# Minibinder design against a Bacteroidota glyoxalase-like domain-containing protein

The target is a glyoxalase-like domain-containing protein from Bacteroidota.

Target sequence: MPLGIKQTVPFLTVADTDASLRFYLDGLGFSIVHEWRPRGRIEWCMIRRDEGFLMMQEPAPDYTGTLPEPRGQGVVVIFLCEDALVLYHEARERNIPVSEPFVGNNLWVVSFTDPDGYRIDFESETDVPEETTYTEWLASRNSTL

Starting binder sequence: SESFEEVLKEALERLRSEFPDFRIDASVTEDAAGDDVAVIWLKDKDNKFLGYIWLLDDMTFSFLRLDSDDANRKAETVDELIELVKELQ

Folding the sequences together gives this model.
Amino acid sequence: MPLGIKQTVPFLTVADTDASLRFYLDGLGFSIVHEWRPRGRIEWCMIRRDEGFLMMQEPAPDYTGTLPEPRGQGVVVIFLCEDALVLYHEARERNIPVSEPFVGNNLWVVSFTDPDGYRIDFESETDVPEETTYTEWLASRNSTL
Amino acid sequence: SESFEEVLKEALERLRSEFPDFRIDASVTEDAAGDDVAVIWLKDKDNKFLGYIWLLDDMTFSFLRLDSDDANRKAETVDELIELVKELQ
């Protein structure tokens, strides 16, 4: 019987789920699919956009350990999608901080840094030449010739 | 003309000076292109988060305030950023 892995779900420790939800739901168009409110606030949730999932959780109130700063060093969450530039435009319209897209490894790369410092990238396939920036690409597309 | 480090330093100095009752911390990381990104945390004296500020390599700020459902506000200078943060008071 094959193992049958269905998906991978990144699970982020966050300082404040309200701030994260403002970023991911209001900013990036995710929706909550599951939540846990042990003390009246969301302390854990699973969020989704299309088939992309994230979990997040605040440290327990009695947690006495130290969380690394900045968070997520050495890890990037990458969502492969049909058109990452759609999210770039949505983010720009909503004033969500987003870096200028560029082409790497035959992918448009749209990069975000969330409130805790986690890097979240959206990437989609393209035939545009390597290392082309969004500004360069836009200029070539707006040519009337 | 100002570098990312100079703008970040000015922003932190001004935020701490103008809002002495806030607890203000920052973290710097890189985006996928290797360009600098800073996230600034604004907290009250009880460590409750008040808002978040991003500084991108193009020297623009984005401000998320937690006391309302307002969309993020953009600022292109430290002076503009300070005026946005004053709205928390």

All structures and binding outcomes here are computed predictions, not measurements.

1. Val39Pro, Leu56Lys and Arg65Met together leave the binder's predicted hold on the target far looser than in the starting design, which remains the template. Originally, binder Val39 rests on target Pro115, Leu56 on Pro97, and the Arg65 backbone hydrogen-bonds to Arg22. The mutant cannot be placed reliably. Proline in a strand and a charge at a nonpolar contact are both plausible causes.

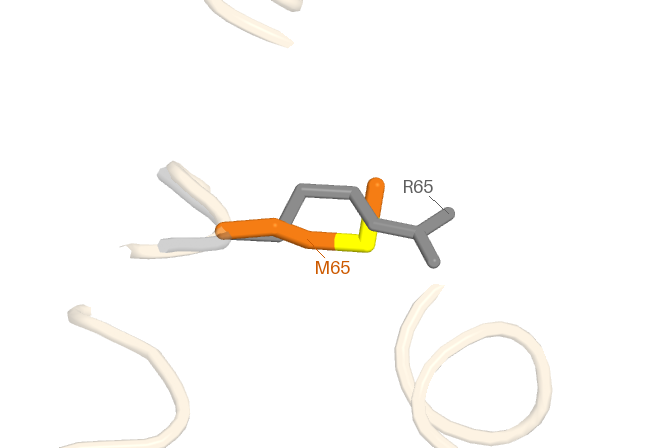
Arg65Met, with the mutant overlaid on the earlier pose and no target residue near enough to draw; close-ups show old side chains in gray, new ones in orange and target residues in blue. The close-ups each come from a single predicted structure, whose polar contacts are dashed; the description keeps to bonds found in a majority of the models.

2. When Ala32Leu is introduced, the modelled complex is far weaker, and the change is dropped. In a binder loop, Ala32 lies against target Phe102 and hydrogen-bonds through its backbone to Ser111. Leucine keeps no steady contact, and neighbouring Asp31 loses its bonds to target Ser99 and Arg119. The larger side chain probably displaces the loop.

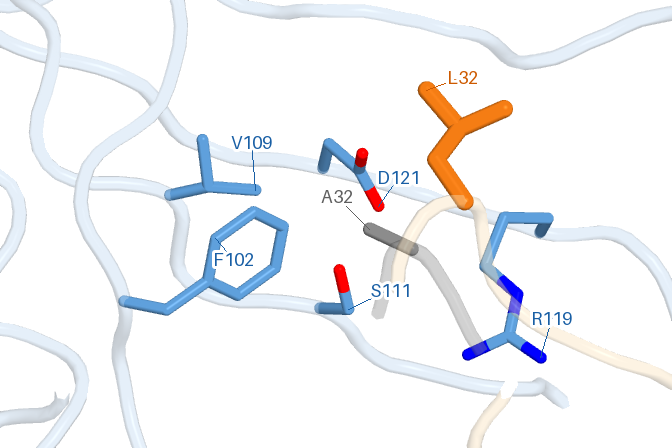
Ala32Leu with target Phe102, Val109, Ser111, Arg119 and Asp121.

3. The Glu18Ala, Thr29Val and Leu56Met mutant is predicted to bind more strongly than the template, and replaces it. On the binder's first strand, Thr29 only grazes target Thr113, whereas valine packs against both Thr113 and Pro70. Met56 retains the contact with target Pro97 and adds Val98. Helix position 18 has no steady contact either way. Better nonpolar packing may explain the gain, but no single change can be credited.

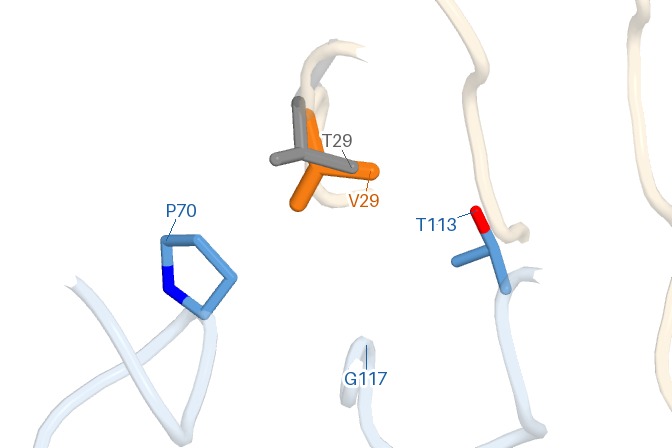
Thr29Val with target Pro70, Thr113 and Gly117.

4. Asn72Ile leaves the predicted hold about as it was, so the template stands. Binder loop residue Asn72 touches target Asn95 and forms a backbone hydrogen bond with it. Isoleucine loses that bond but adds contact with Ile96, while binder Trp54 gains contact with target Asp114. The gains and the loss may cancel.

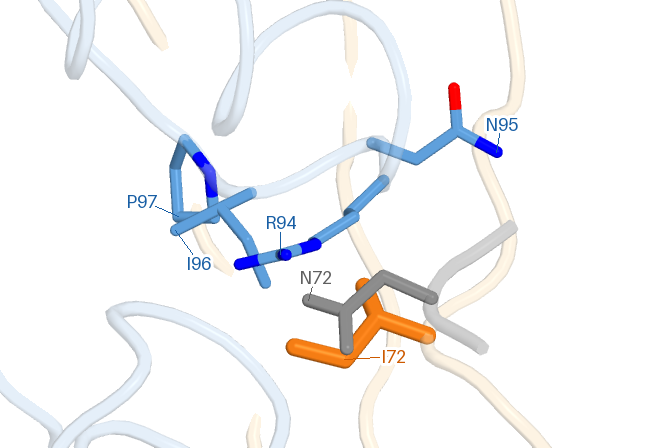
Asn72Ile with target Arg94, Asn95, Ile96 and Pro97.

5. With Ala32Ile, the computed complex is weaker, and alanine stays. Like leucine, isoleucine loses target Phe102 and Ser111. Binder Val29 moves off Pro70 and onto Arg119, and Asp31 trades its hydrogen bonds to Ser99 and Arg119 for a salt bridge with the latter. Again, extra bulk appears to shift this edge of the binder.

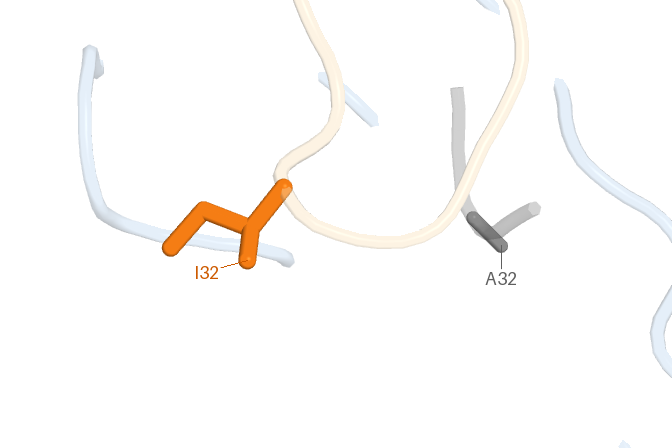
Ala32Ile, with the old binder overlaid on the new pose and no target residue near enough to draw.

6. The Ala32Gln mutant is expected to bind less strongly than the template and is set aside. Unlike the branched side chains, glutamine stays on target Phe102, and it hydrogen-bonds to Asp121 and Glu123. Binder Val29 also gains contact with Arg119. However, the backbone bonds from position 32 to target Ser111 and from Asp31 to Arg119 disappear. A close backbone approach may matter more here than added side-chain bonds.

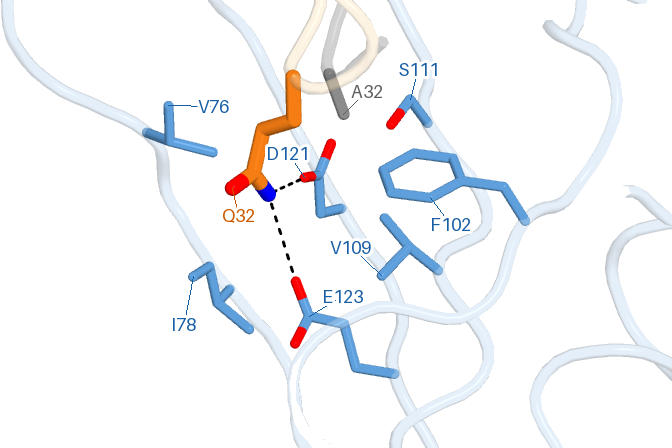
Ala32Gln with target residues including Phe102, Ser111, Asp121 and Glu123.

7. Asp69Ile loosens the predicted hold and is not kept. Both side chains in this binder loop only brush target Arg22, so the contacts do not explain the result. Aspartate might support the loop's shape or offer a favorable charge near the arginine.

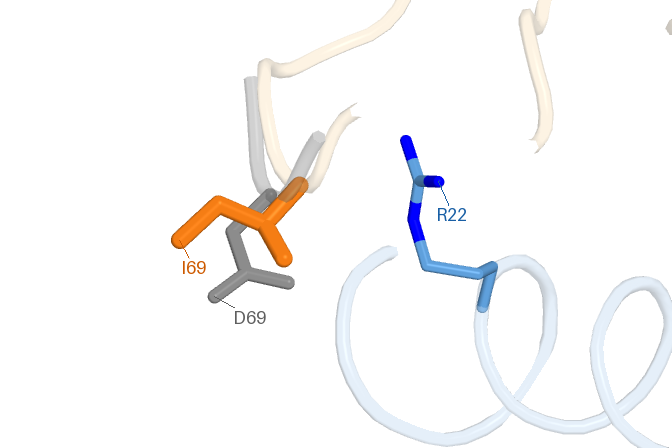
Asp69Ile with target Arg22.

8. When Asp35Arg is introduced, the modelled complex is tighter, and this mutant becomes the template. Asp35, on the binder's second strand, has no steady partner. Arginine reaches the backbone of target Glu100 and hydrogen-bonds to it, although binder Ala32 loses its bond to Ser111. Swapping a negative charge for a positive one near a glutamate probably helps too.

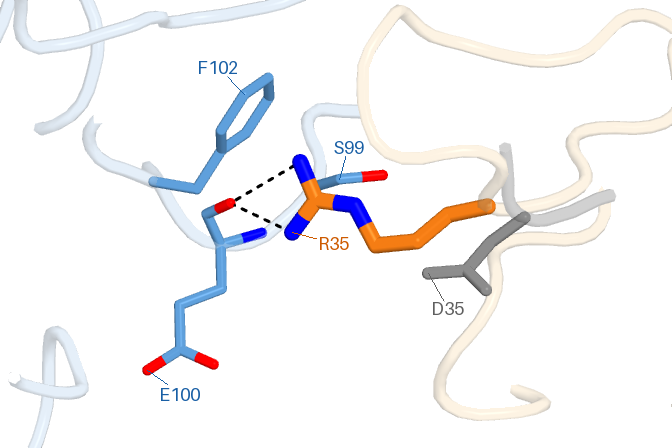
Asp35Arg with target Ser99, Glu100 and Phe102.

9. The Ala33Leu, Phe49Leu and Leu64Asp mutant is predicted to bind far less strongly than the template and is discarded. In the template, binder Ala33 touches target Phe102, Phe49 covers Ala15 and Asp16, and Leu64 lies along Arg22. The mutant has no dependable binding position. Crowding at 33, a smaller side chain at 49 or lost nonpolar packing at 64 could each contribute.

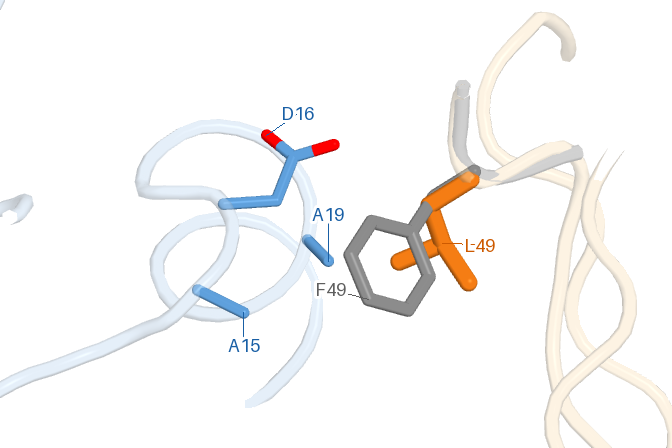
Phe49Leu, with the mutant overlaid on the earlier pose, beside target Ala15, Asp16 and Ala19.

10. Arg65Trp with Asp69Leu leaves the predicted hold far looser, and neither is retained. The backbone bond from binder position 65 to target Arg22 gives way to a glancing contact, and Leu69 loses the aspartate's faint touch on that arginine. Binder Ser68 and Asp70 also lose their backbone bonds to Arg22, and Ser62 its bond to Asn95. The pair seems to distort the loop that surrounds the arginine.

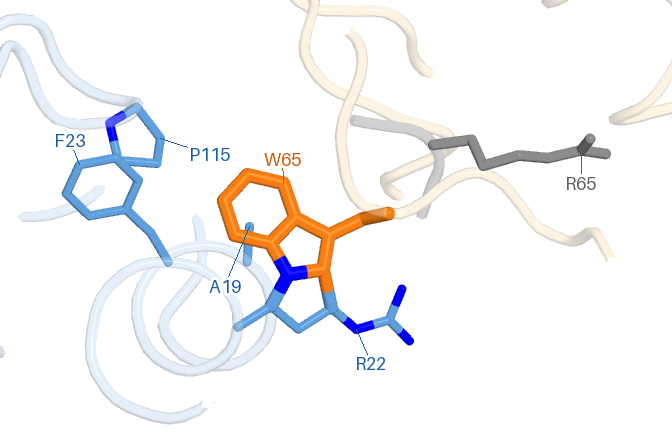
Arg65Trp with target Ala19, Arg22, Phe23 and Pro115.

11. With Val37Phe, the computed complex is far weaker, so the template is unchanged. Val37, on the binder's second strand, sits against target Thr113. With phenylalanine there, no trustworthy arrangement of the two chains emerges, suggesting too little room for an aromatic ring.

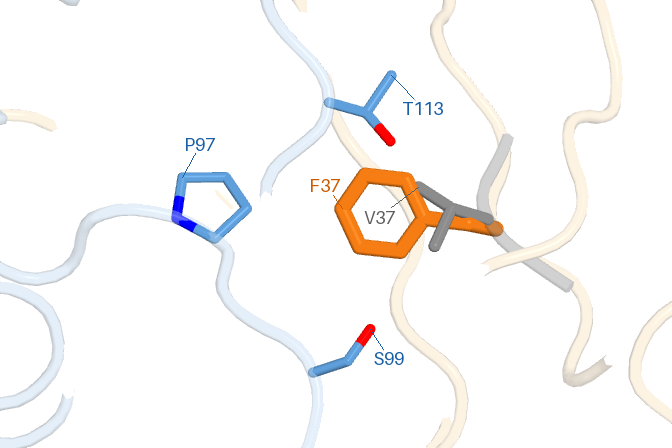
Val37Phe with target Pro97, Ser99 and Thr113.

12. The Asn72Phe mutant is expected to bind more strongly and is carried forward. Where asparagine meets only target Asn95, phenylalanine also packs against Arg22, Phe23, Ile96 and Pro97, with the backbone bond to Asn95 intact. Elsewhere, binder Asp31 and Arg35 gain packing on target Ser99 and Glu100, while Glu30 loses a backbone bond to Arg119. The ring appears to fill a largely nonpolar hollow that isoleucine only partly reaches.

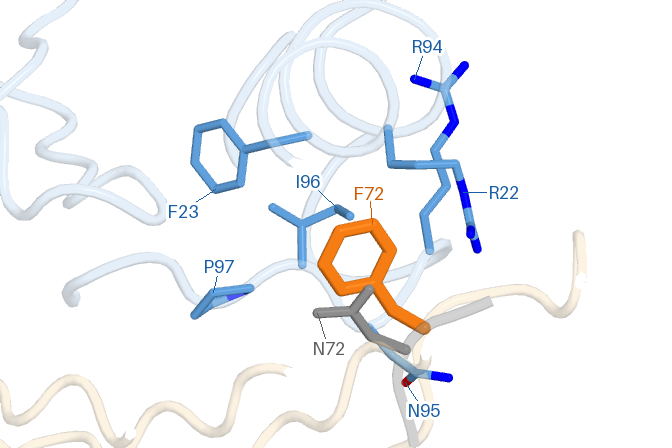
Asn72Phe with target Arg22, Phe23, Arg94, Asn95, Ile96 and Pro97.

13. Leu64Ile with Arg65Lys loosens the predicted hold, and both are dropped. On the binder's fourth strand, position 64 still lies against target Arg22 and position 65 still bonds to it through the backbone. These unchanged contacts leave the decline unexplained.

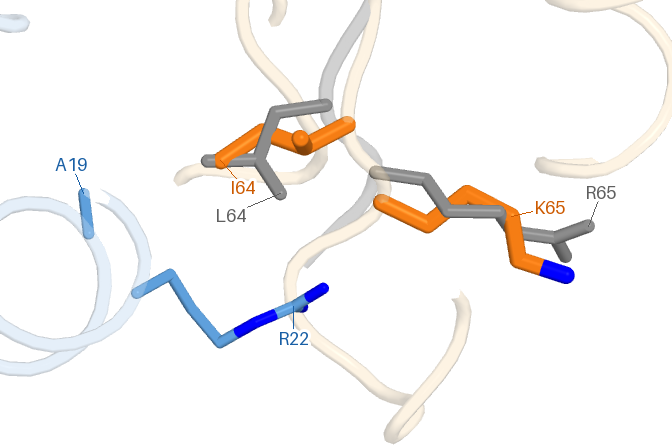
Leu64Ile and Arg65Lys with target Ala19 and Arg22.

14. When Ser27Phe and Trp41Gln are introduced, the modelled complex is tighter, and both enter the template. On the binder's first strand, Ser27 touches target Pro70, while phenylalanine extends to Asp116 and Gly117 as well. Gln41 gives up the tryptophan's hydrogen bond to the backbone of target Pro115 and only skims Glu69 and Pro115. The ring's broader coverage is the likelier source of the gain, though it is not tested alone.

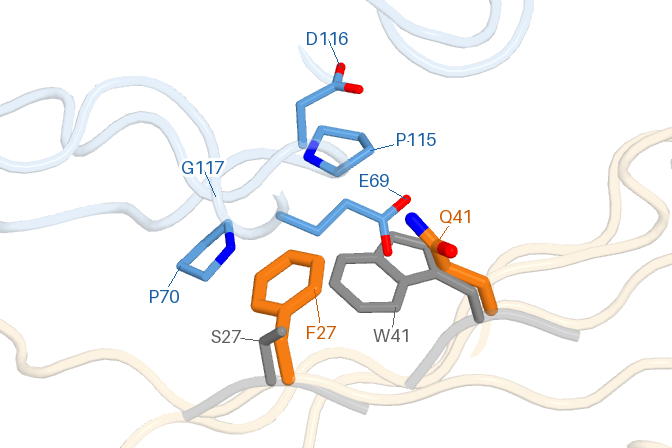
Ser27Phe and Trp41Gln with target Glu69, Pro70, Pro115, Asp116 and Gly117.

15. The Gln41Trp and Arg73Gln mutant is predicted to bind about as strongly as the template, which is kept. Binder Trp41 restores the bond to the backbone of target Pro115 and touches Pro68, and Val39 regains contact with Pro115. Position 73 only grazes target Asn95 with either side chain. The restored contacts seem to add little, unless the change at 73 offsets them.

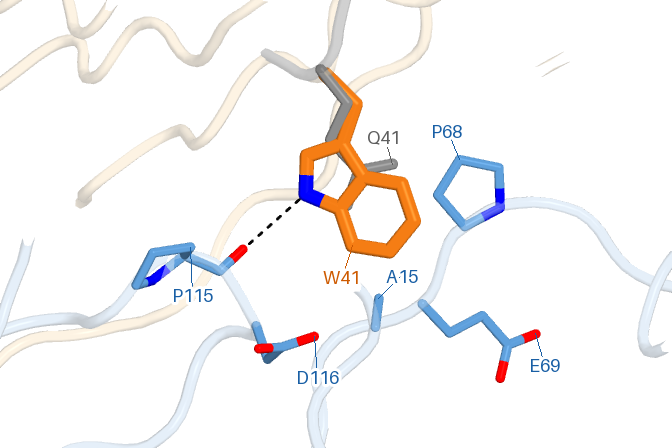
Gln41Trp with target Ala15, Pro68, Glu69, Pro115 and Asp116.

16. Leu66Phe leaves the predicted hold looser, so leucine stays. Both side chains in this binder loop rest on target Ala19, and Phe66 adds a backbone bond to Arg22. However, binder Arg65 and Asp70 lose their backbone bonds to Arg22, and Phe72 loses contact with it. The larger ring probably disturbs the loop's fit around the arginine.

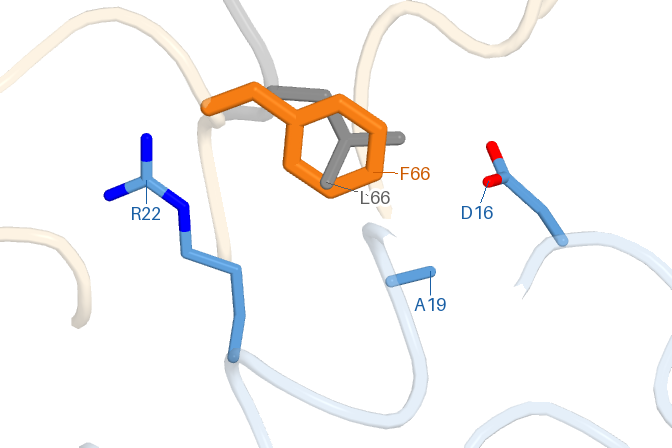
Leu66Phe with target Asp16, Ala19 and Arg22.

The best design is mutant 14, which carries Glu18Ala, Ser27Phe, Thr29Val, Asp35Arg, Trp41Gln, Leu56Met and Asn72Phe. It is predicted to bind far better than the starting design, with a confidently modelled interface.

Final binder sequence: SESFEEVLKEALERLRSAFPDFRIDAFVVEDAAGRDVAVIQLKDKDNKFLGYIWLMDDMTFSFLRLDSDDAFRKAETVDELIELVKELQ

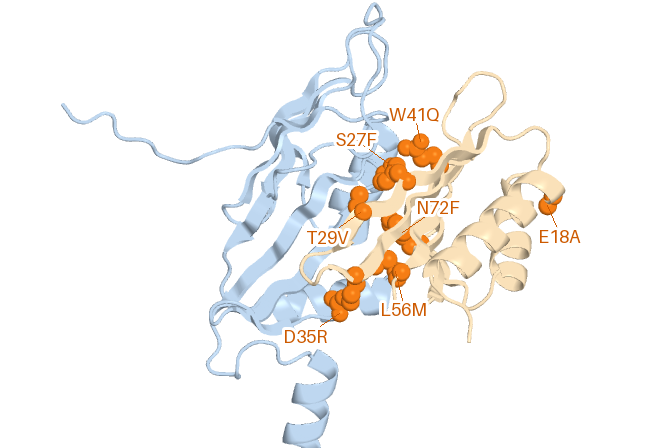
The whole final complex, with the target pale blue, the binder pale orange and the side chains that differ from the start as orange spheres.

For this target, the predictions favor broad nonpolar packing edged by backbone hydrogen bonds. At the center, binder Trp54 covers target Phe23, Pro97 and Pro115 and bonds to the Thr113 backbone, while Tyr52 covers Ala19 and Pro115 and Ser62 bonds to the Asn95 backbone. These binder positions are never varied, so their alternatives are unknown. Binder position 72 favors an aromatic ring reaching target Phe23, Ile96 and Pro97. Position 35 favors arginine, which forms a salt bridge with target Glu100 in the final model. Phe27 and Val29 near target Pro70, and Met56 on Pro97 and Val98, also appear suitable, though each arrives with other changes.

The predictions also favor leaving the close fits alone. Binder position 32 does best as alanine against target Phe102, with its backbone bonded to Ser111 in the final model and Asp31 bonded to Ser99 and Arg119. Position 37 prefers valine to phenylalanine against target Thr113. Around target Arg22, the backbones of binder Arg65, Ser68 and Asp70 supply hydrogen bonds, and every mutant altering positions 64, 65, 66 or 69 is predicted to bind less well. The changes to avoid are added bulk at binder positions 32, 37 and 66, a nonpolar replacement for Asp69, and anything that shifts the loop around target Arg22.